# Designing a minibinder against uracil phosphoribosyltransferase

This mostly helical site on bacterial uracil phosphoribosyltransferase mixes nonpolar side chains with lysines and aspartates. A binder has to cover the greasy surface without cutting the nearby charges off from water or a partner.

Target sequence: MQIQVVNHPLIKEKMTRLRDKNTPPVVFRQLLDQIAQLILFDVTRDLPVREKKVTTPLEETTGYELDVSGITVVPILRAGLGFLDAVMDLIPEANVGHIGLTRNEETLEPIKYYCKIPKDKDAEIILIDPMLATGGSAVAALSMLKADGYKHFRFMCLVAAPDGVKLVNKVHPDVPIYTAALDDHLNEHGYIVPGLGDAGDRVFGTVE

Starting binder: SLREFLDKQIFNTTMGIDNLKVIAFYLEEHVEKNGGNVDPLIYEAIRITEDGIETLKEILALLKEAAQ

Here is the predicted structure of the unmutated complex.
């Protein structure tokens, strides 16, 4: 099983507060943003750089810039939107794509109901979804993007379950997975346990 | 157009391959969870699924060549 659990005391503390059922939505979003930036630091650790001259107020010196054709952040809708602001704050030059996935109940095929991705097929794709539960949505999104010719992927989530990680590893072994927590299991309804509830509902205030 | 047709077939074949990989995963997990003590037809289903994956990969390669 291939997954990077980002092990950091600040993530551990903030995740505890994020999991608390009584954390109100505004605090939940703030914690989510903070955790997402800490994970993103590791997600981008191996991006290549190239030298670039920069002039400080005192002198010209050698600096660096990212040596990639682009970075494209792709939230899986709806819950992945909760990560987007944090990523754009850290990487404002990134392009944004969107994948909304639903299944047509009459045909049983997964149908992407919204997919708009920048045309740069060589860009580094950061696919984001707070929950890697069964892995079905992540696998479908990766498959659709690969079929459209995109080549470079990494997947970022808050909480993962082992079954979802194994499924992504099986179908997309080339895609590294980063998370704040690897939880125990999925329950009989496909929810991550101990988890944090429905991340989309907690981000957007649609908790019943 | 021929280009639009080929692109759609490339997309559909890719999705079919990955769906079969998901099926193979669930069958393999069933075998693992039971310590290999499963109906022999489960092993046959895995083999047939893997054969289908390889056939579709060959088709996908031909489609990509035709679309360039």
């Amino acid at each position: 099983m291939q997954i990077q659990v980002v092990n950091h005391p600040l993530i551990k503390e903030k995740m505890t507060r994020l999991r608390d059922k009584n954390t109100p939505p505004v605090v939940f979003r703030q914690l989510l943003d903070q955790i997402a930036q800490l994970i993103l630091f590791d997600v981008t650790r191996d991006l290549p750089v190239r030298e670039k001259k920069v002039t400080t107020p005192l002198e010209e010196t050698t600096g660096y810039e990212l040596d990639v054709s682009g970075i494209t952040v792709v939230p899986i809708l709806r819950a992945g939107l909760g990560f987007l602001d944090a990523v754009m704050d850290l990487i404002p030059e990134a392009n944004v794509g969107h994948i909304g996935l639903t299944r047509n109940e009459e045909t049983l095929e997964p149908i992407k109901y919204y997919c708009k991705i920048p045309k740069d097929k060589d860009a580094e794709i950061i696919l984001i979804d707070p929950m890697l539960a069964t892995g079905g949505s992540a696998v479908a999104a990766l498959s659709m993007l690969k079929a459209d010719g995109y080549k470079h992927f990494r997947f970022m989530c808050l909480v993962a379950a082992p079954d979802g990680v194994k499924l992504v590893n099986k179908v997309h072994p080339d895609v590294p997975i980063y998370t704040a927590a690897l939880d125990d299991h999925l329950n009989e309804h496909g929810y991550i346990v101990p988890g944090l509830g429905d991340a989309g509902d907690r981000v957007f205030g649609t908790v019943e | 157009s021929l280009r639009e047709f080929l692109d759609k077939q490339i997309f559909n074949t890719t999705m079919g391959i990955d769906n079969l990989k998901v099926i193979a995963f669930y069958l393999e997990e069933h075998v693992e969870k039971n310590g290999g003590n499963v109906d022999p037809l489960i092993y046959e289903a895995i083999r047939i699924t893997e054969d289908g994956i390889e056939t579709l990969k060959e088709i996908l390669a031909l489609l990509k060549e035709a679309a360039q």

All structures and outcomes here reflect a computer model's view of the interface, not laboratory measurements. The binder has 68 residues, so any residue numbered above 100 is the target's. Each mutant is made from, and compared with, the best design so far, called the baseline.

## F to W at position 11, E to A at position 50

Here's what this pair does to the binder: it leaves predicted affinity about unchanged. W11 keeps the phenylalanine's contacts with target M144 and A147, and trades packing against K112 for a hydrogen bond to D148. A50 loses only a glancing contact with K170. Neither mutation is kept.

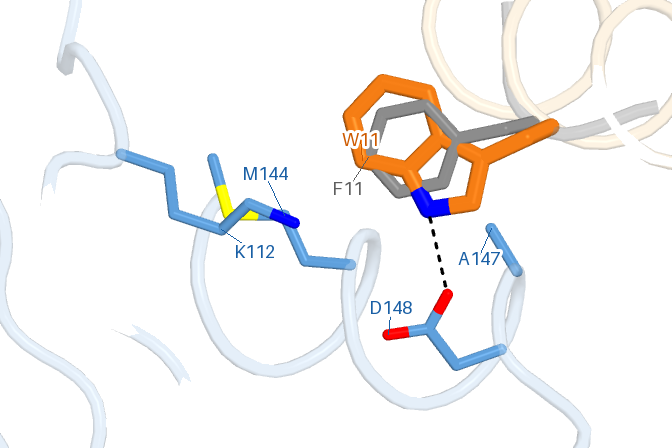
F to W at position 11, with the old side chain gray, the new one orange, and target K112, M144, A147 and D148 blue. Only one of the repeated predictions is pictured each time, with dashes for its possible hydrogen bonds; some don't hold up in repeat predictions, and the text doesn't count them.

## F to Y at position 11, A to L at position 24

With these mutations in place, predicted binding is stronger than for the baseline. Y11 shifts its packing from M144 to D148, stays on A147 and hydrogen-bonds to K112. L24 reaches K170, where alanine has no steady contact. Either the added hydroxyl or the longer nonpolar side chain could explain the gain, and both enter the baseline.

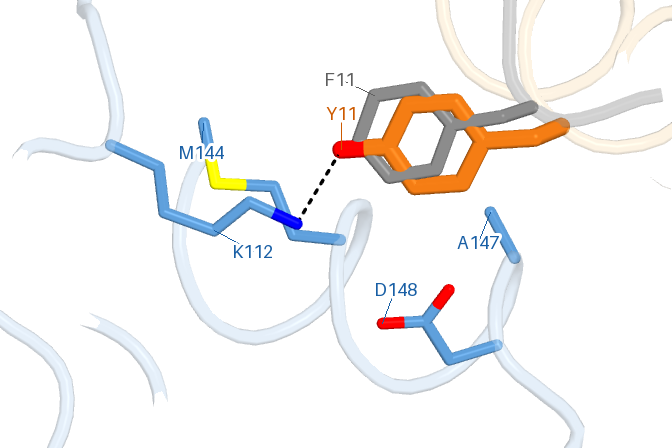
F to Y at position 11, near target K112, M144, A147 and D148.

## Y to S at position 11, E to K at position 58

In this mutant, the modelled interaction is roughly preserved. Serine gives up the tyrosine's contacts with K112 and D148 and only grazes A147, but binder M15 now reaches A147, which may compensate. Position 58 stays off the interface. The baseline is unchanged.

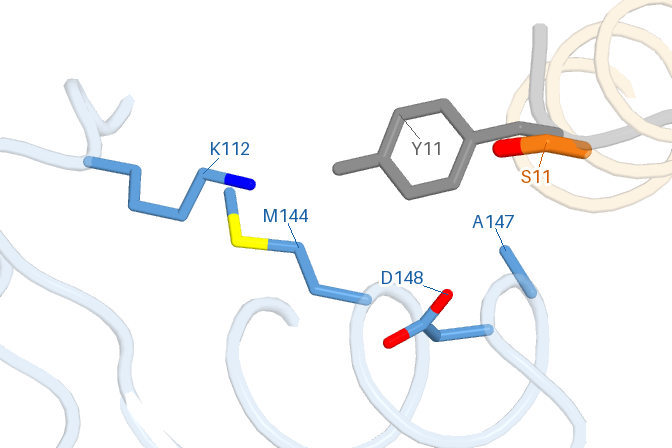
Y to S at position 11, near target K112, M144, A147 and D148.

## Y to M at position 11, F to Y at position 25, Y to H at position 26

Against the baseline, this mutant likely loses on predicted binding, and by a wide margin. M11 lacks the hydrogen bond to K112, and H26 loses light contacts with T134 and L167. Y25 still lies against K166, L167 and K170, though its hydroxyl may be poorly accommodated. No single cause is isolated, and all three are dropped.

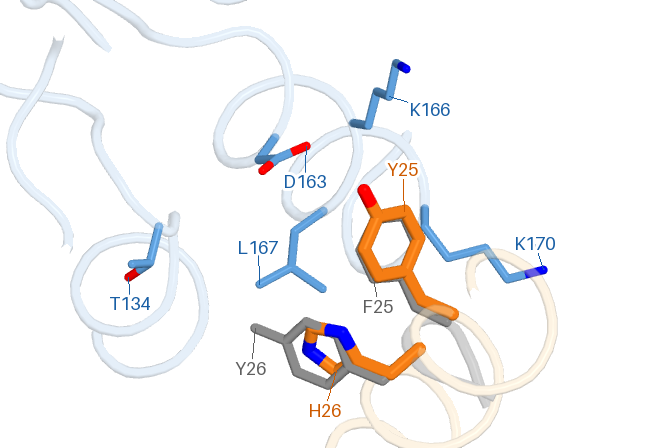
F to Y at position 25 and Y to H at position 26, near target T134, D163, K166, L167 and K170.

## M to E at position 15, K to L at position 21, L to I at position 24

The thing to know about this trio is that it greatly weakens the predicted interaction. The binder can no longer be placed reliably, and the baseline stands. M15 normally rests on S143 and M144, where burying a carboxylate would plausibly be costly, although the mutations facing V171 and K170 may contribute.

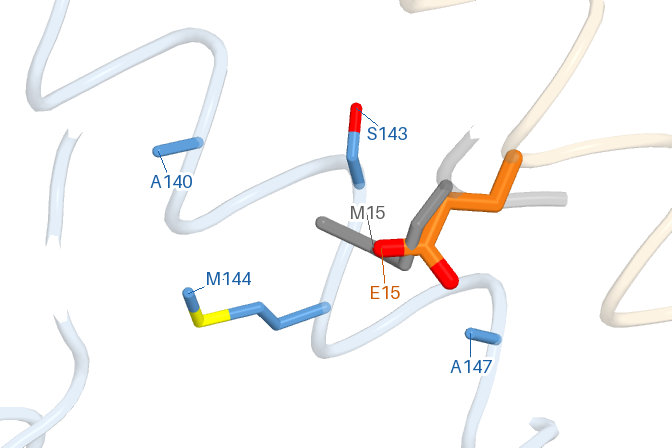
M to E at position 15, near target A140, S143, M144 and A147.

## K to M at position 21

This mutation keeps computed affinity about where it is. Methionine retains the lysine's contact with V171, adds one with K170 and removes a positive charge. That brings no clear benefit here, so the baseline keeps K21.

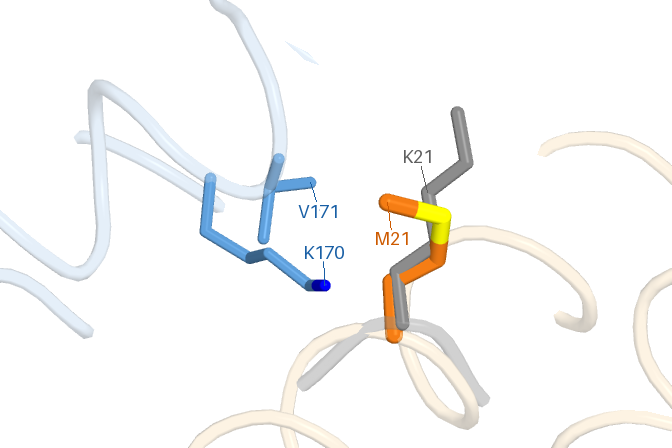
K to M at position 21, near target K170 and V171.

## Y to A at position 11, F to W at position 25

With this pair in place, predicted binding is far weaker, and no dependable pose emerges. Alanine is too short to replace the tyrosine's contacts, and tryptophan may be too bulky for the surface formed by K166, L167 and K170. The earlier tolerance of S11 points tentatively to W25. Both are discarded.

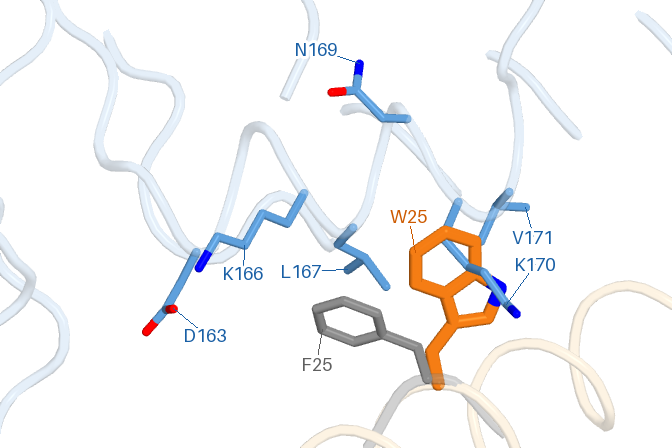
F to W at position 25, overlaid on the earlier pose, near target D163, K166, L167, N169, K170 and V171.

## D to Q at position 18, F to L at position 25

In this mutant, the computed interaction is sharply weakened, leaving the binder's placement uncertain. Glutamine may disturb the fit of D18 against S143 and V171, while leucine offers L167 and the flanking lysines less flat surface than a ring. The effects cannot be separated, and neither mutation is kept.

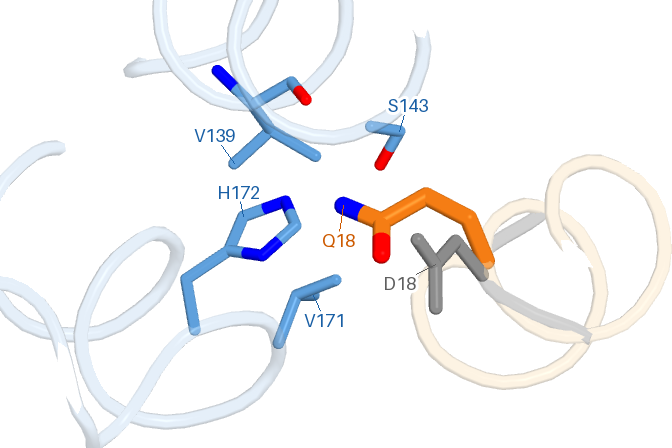
D to Q at position 18, overlaid on the earlier pose, near target V139, S143, V171 and H172.

## Y to F at position 11, L to Q at position 24, E to N at position 28

Against the baseline, this combination is expected to lose heavily on binding. F11 regains M144 but cannot hydrogen-bond to K112, and N28 gives up the salt bridge to K170. Q24 adds a hydrogen bond to that lysine, apparently too little to offset the losses. The baseline stays.

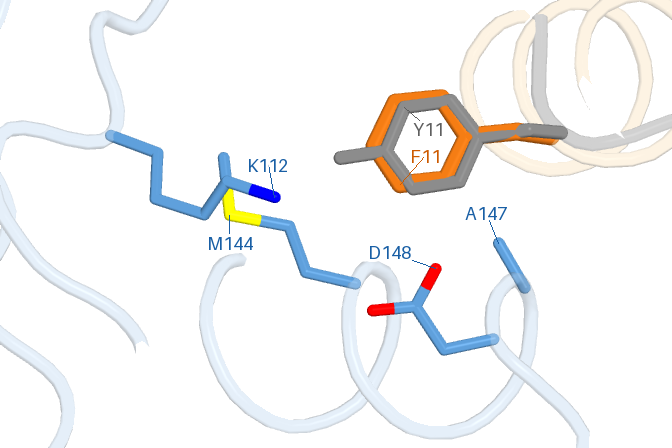
Y to F at position 11, near target K112, M144, A147 and D148.

## M to R at position 15, K to I at position 21, F to D at position 25

The main point about these mutations is that they severely weaken the modelled interaction. With no trustworthy pose, the explanation rests on the old contacts: charges replace two nonpolar side chains, one covering M144 and one covering L167. Either swap could be damaging, and the role of I21 is unknown. None is carried forward.

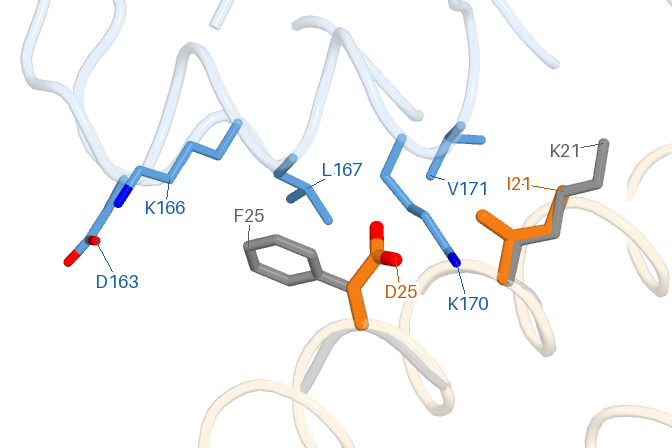
F to D at position 25 and K to I at position 21, overlaid on the earlier pose, near target D163, K166, L167, K170 and V171.

## N to D at position 12, K to M at position 21, D to N at position 51

Here's what this set does: it raises predicted affinity. M21 again adds K170 to its contact with V171, while positions 12 and 51 have no steady target contact before or after. Since M21 alone gives a tie, the contacts do not explain the gain. All three join the baseline.

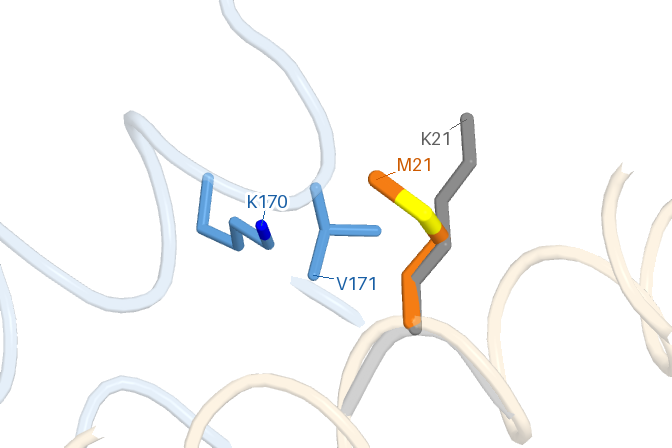
K to M at position 21, near target K170 and V171.

## Y to S at position 11

With serine in place, predicted binding is weaker than for the baseline. The K112 hydrogen bond and most of the ring's packing disappear, and M15 again picks up A147. These changes match the earlier tie, which has a different background and includes K58, so they do not explain why the outcomes differ. Y11 stays.

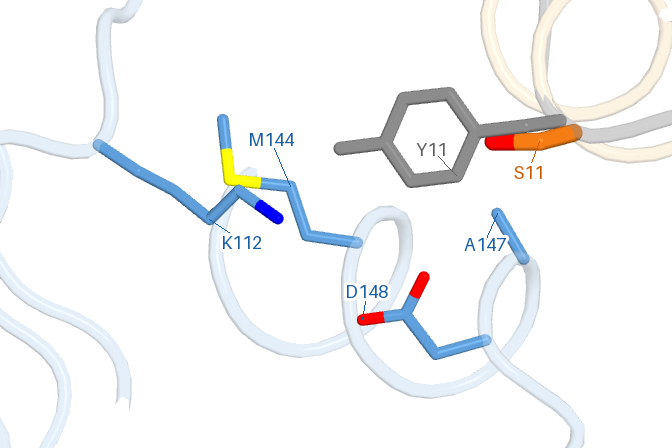
Y to S at position 11, near target K112, M144, A147 and D148.

## T to V at position 14, M to Q at position 15

In this mutant, the predicted interaction is much weaker, with no well-defined bound arrangement. Valine is close in shape to the threonine that touches A147. Glutamine puts a polar amide where methionine meets S143 and M144, which seems the more disruptive change. Both are dropped.

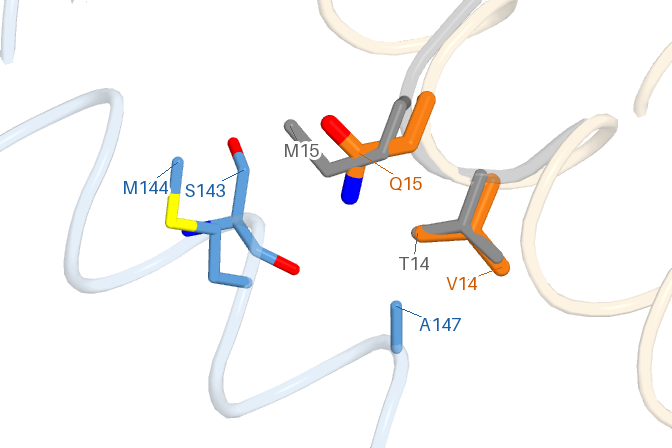
M to Q at position 15 and T to V at position 14, near target S143, M144 and A147.

## D to F at position 18

Against the baseline, this mutation likely wins on predicted binding. Phenylalanine loses the hydrogen bond to S143 but still lies against S143 and V171, and extends to K146 and H172. Nearby, M15 gains A147 and V22 gains V171, while M21 loses K170. Broader packing, with no carboxylate to strip of water, probably outweighs the lost bond. F18 enters the baseline.

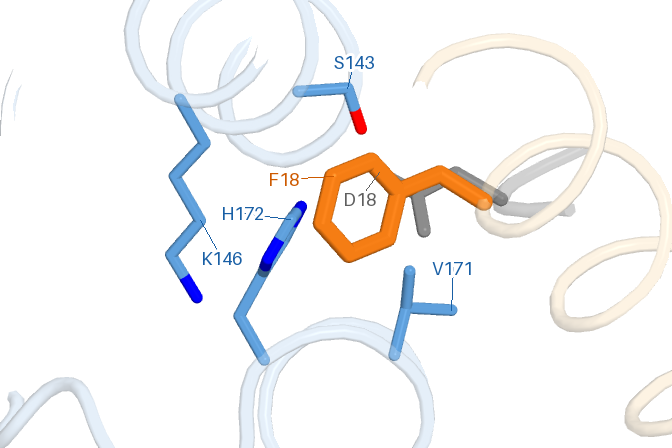
D to F at position 18, near target S143, K146, V171 and H172.

## T to V at position 14

The thing to know here is that the mutation leaves the modelled interaction much as it is. Valine touches A147 as threonine does, so the hydroxyl seems dispensable. This also implicates Q15 in the earlier paired loss, although the baseline has since changed. T14 is retained.

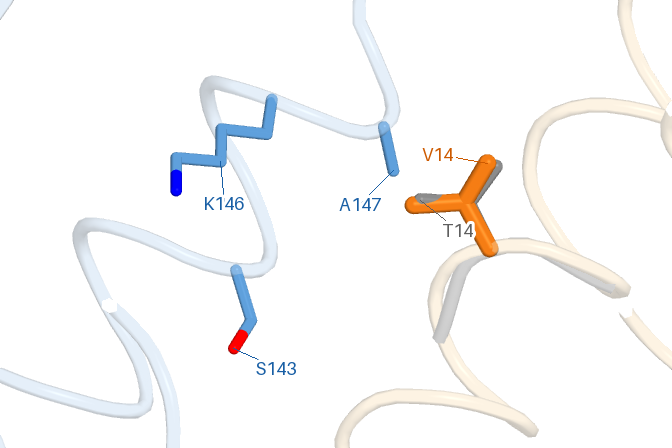
T to V at position 14, near target S143, K146 and A147.

## V to F at position 22, E to Q at position 28

This pair lowers predicted affinity steeply. F22 keeps L167 but loses V171, perhaps because the ring fits poorly in the valine's space. Q28 reduces the K170 salt bridge to a hydrogen bond. Either could be responsible, and neither is kept.

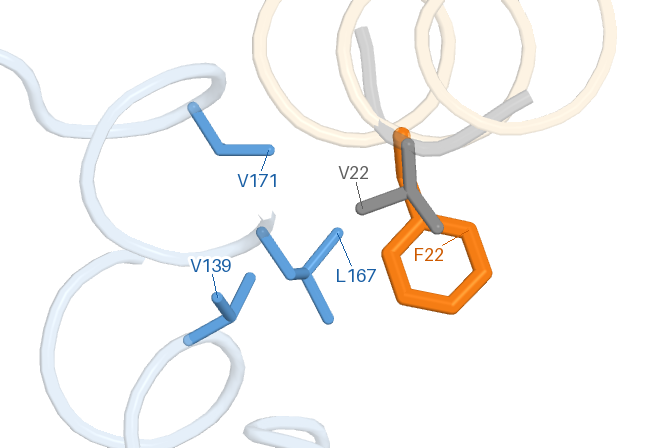
V to F at position 22, near target V139, L167 and V171.

## F to E at position 25

With glutamate in place, computed binding is far weaker, and the binder has no convincing position on the target. An acid might seem to suit K166 and K170, but the ring probably serves to cover their hydrocarbon stems along with L167. F25 stays.

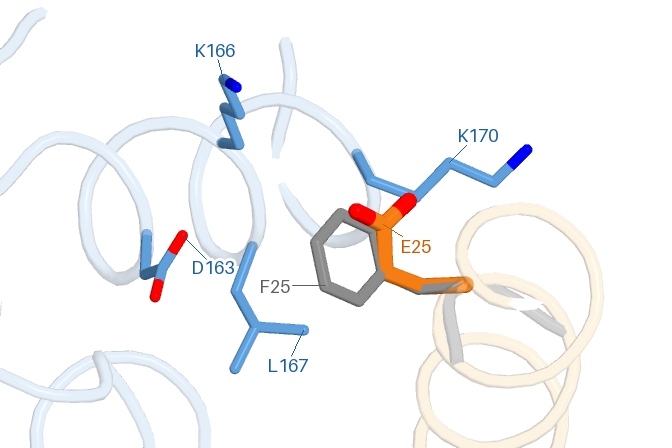
F to E at position 25, overlaid on the earlier pose, near target D163, K166, L167 and K170.

## The final design

The best design is the mutant that introduces F18, and it also carries Y11, D12, M21, L24 and N51. Its predicted binding is far better than the starting binder's, and its interface is modelled with confidence.

Final sequence: SLREFLDKQIYDTTMGIFNLMVILFYLEEHVEKNGGNVDPLIYEAIRITENGIETLKEILALLKEAAQ

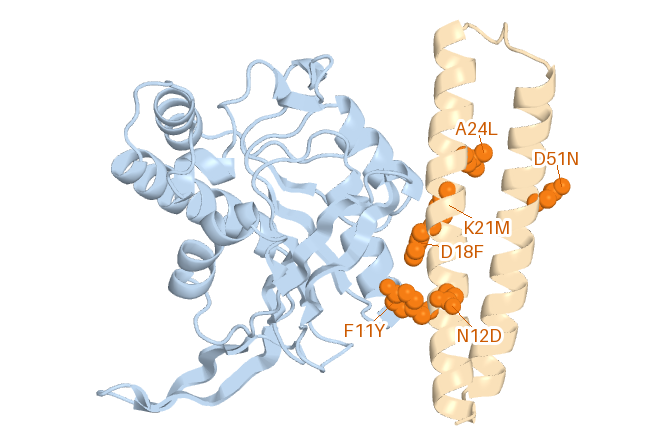
The final complex, with the target pale blue, the binder pale orange and side chains that differ from the start as orange spheres.

## What this target wants

The predictions favor a largely nonpolar face on the binder's first helix. The clearest evidence is for two phenylalanines: F18 across target S143, K146, V171 and H172, and F25 across K166, L167 and K170. M15 covers S143, M144 and A147, and compact V22 fits against L167 and V171, though support for these two comes only from combined mutations.

At one end, the predictions lean toward tyrosine at position 11, over A147 and D148, although its K112 hydrogen bond is not among the final contacts. At the other, they favor meeting K170 with both nonpolar L24 and acidic E28, again on evidence from combined mutations. Position 14 accepts threonine or valine, and position 21 lysine or methionine.

The predictions argue against an acid at position 25, and every other replacement tried there also belongs to a much poorer mutant. With less certainty, they disfavor polar or charged residues at position 15, a bulky ring at position 22 and loss of the negative charge at position 28.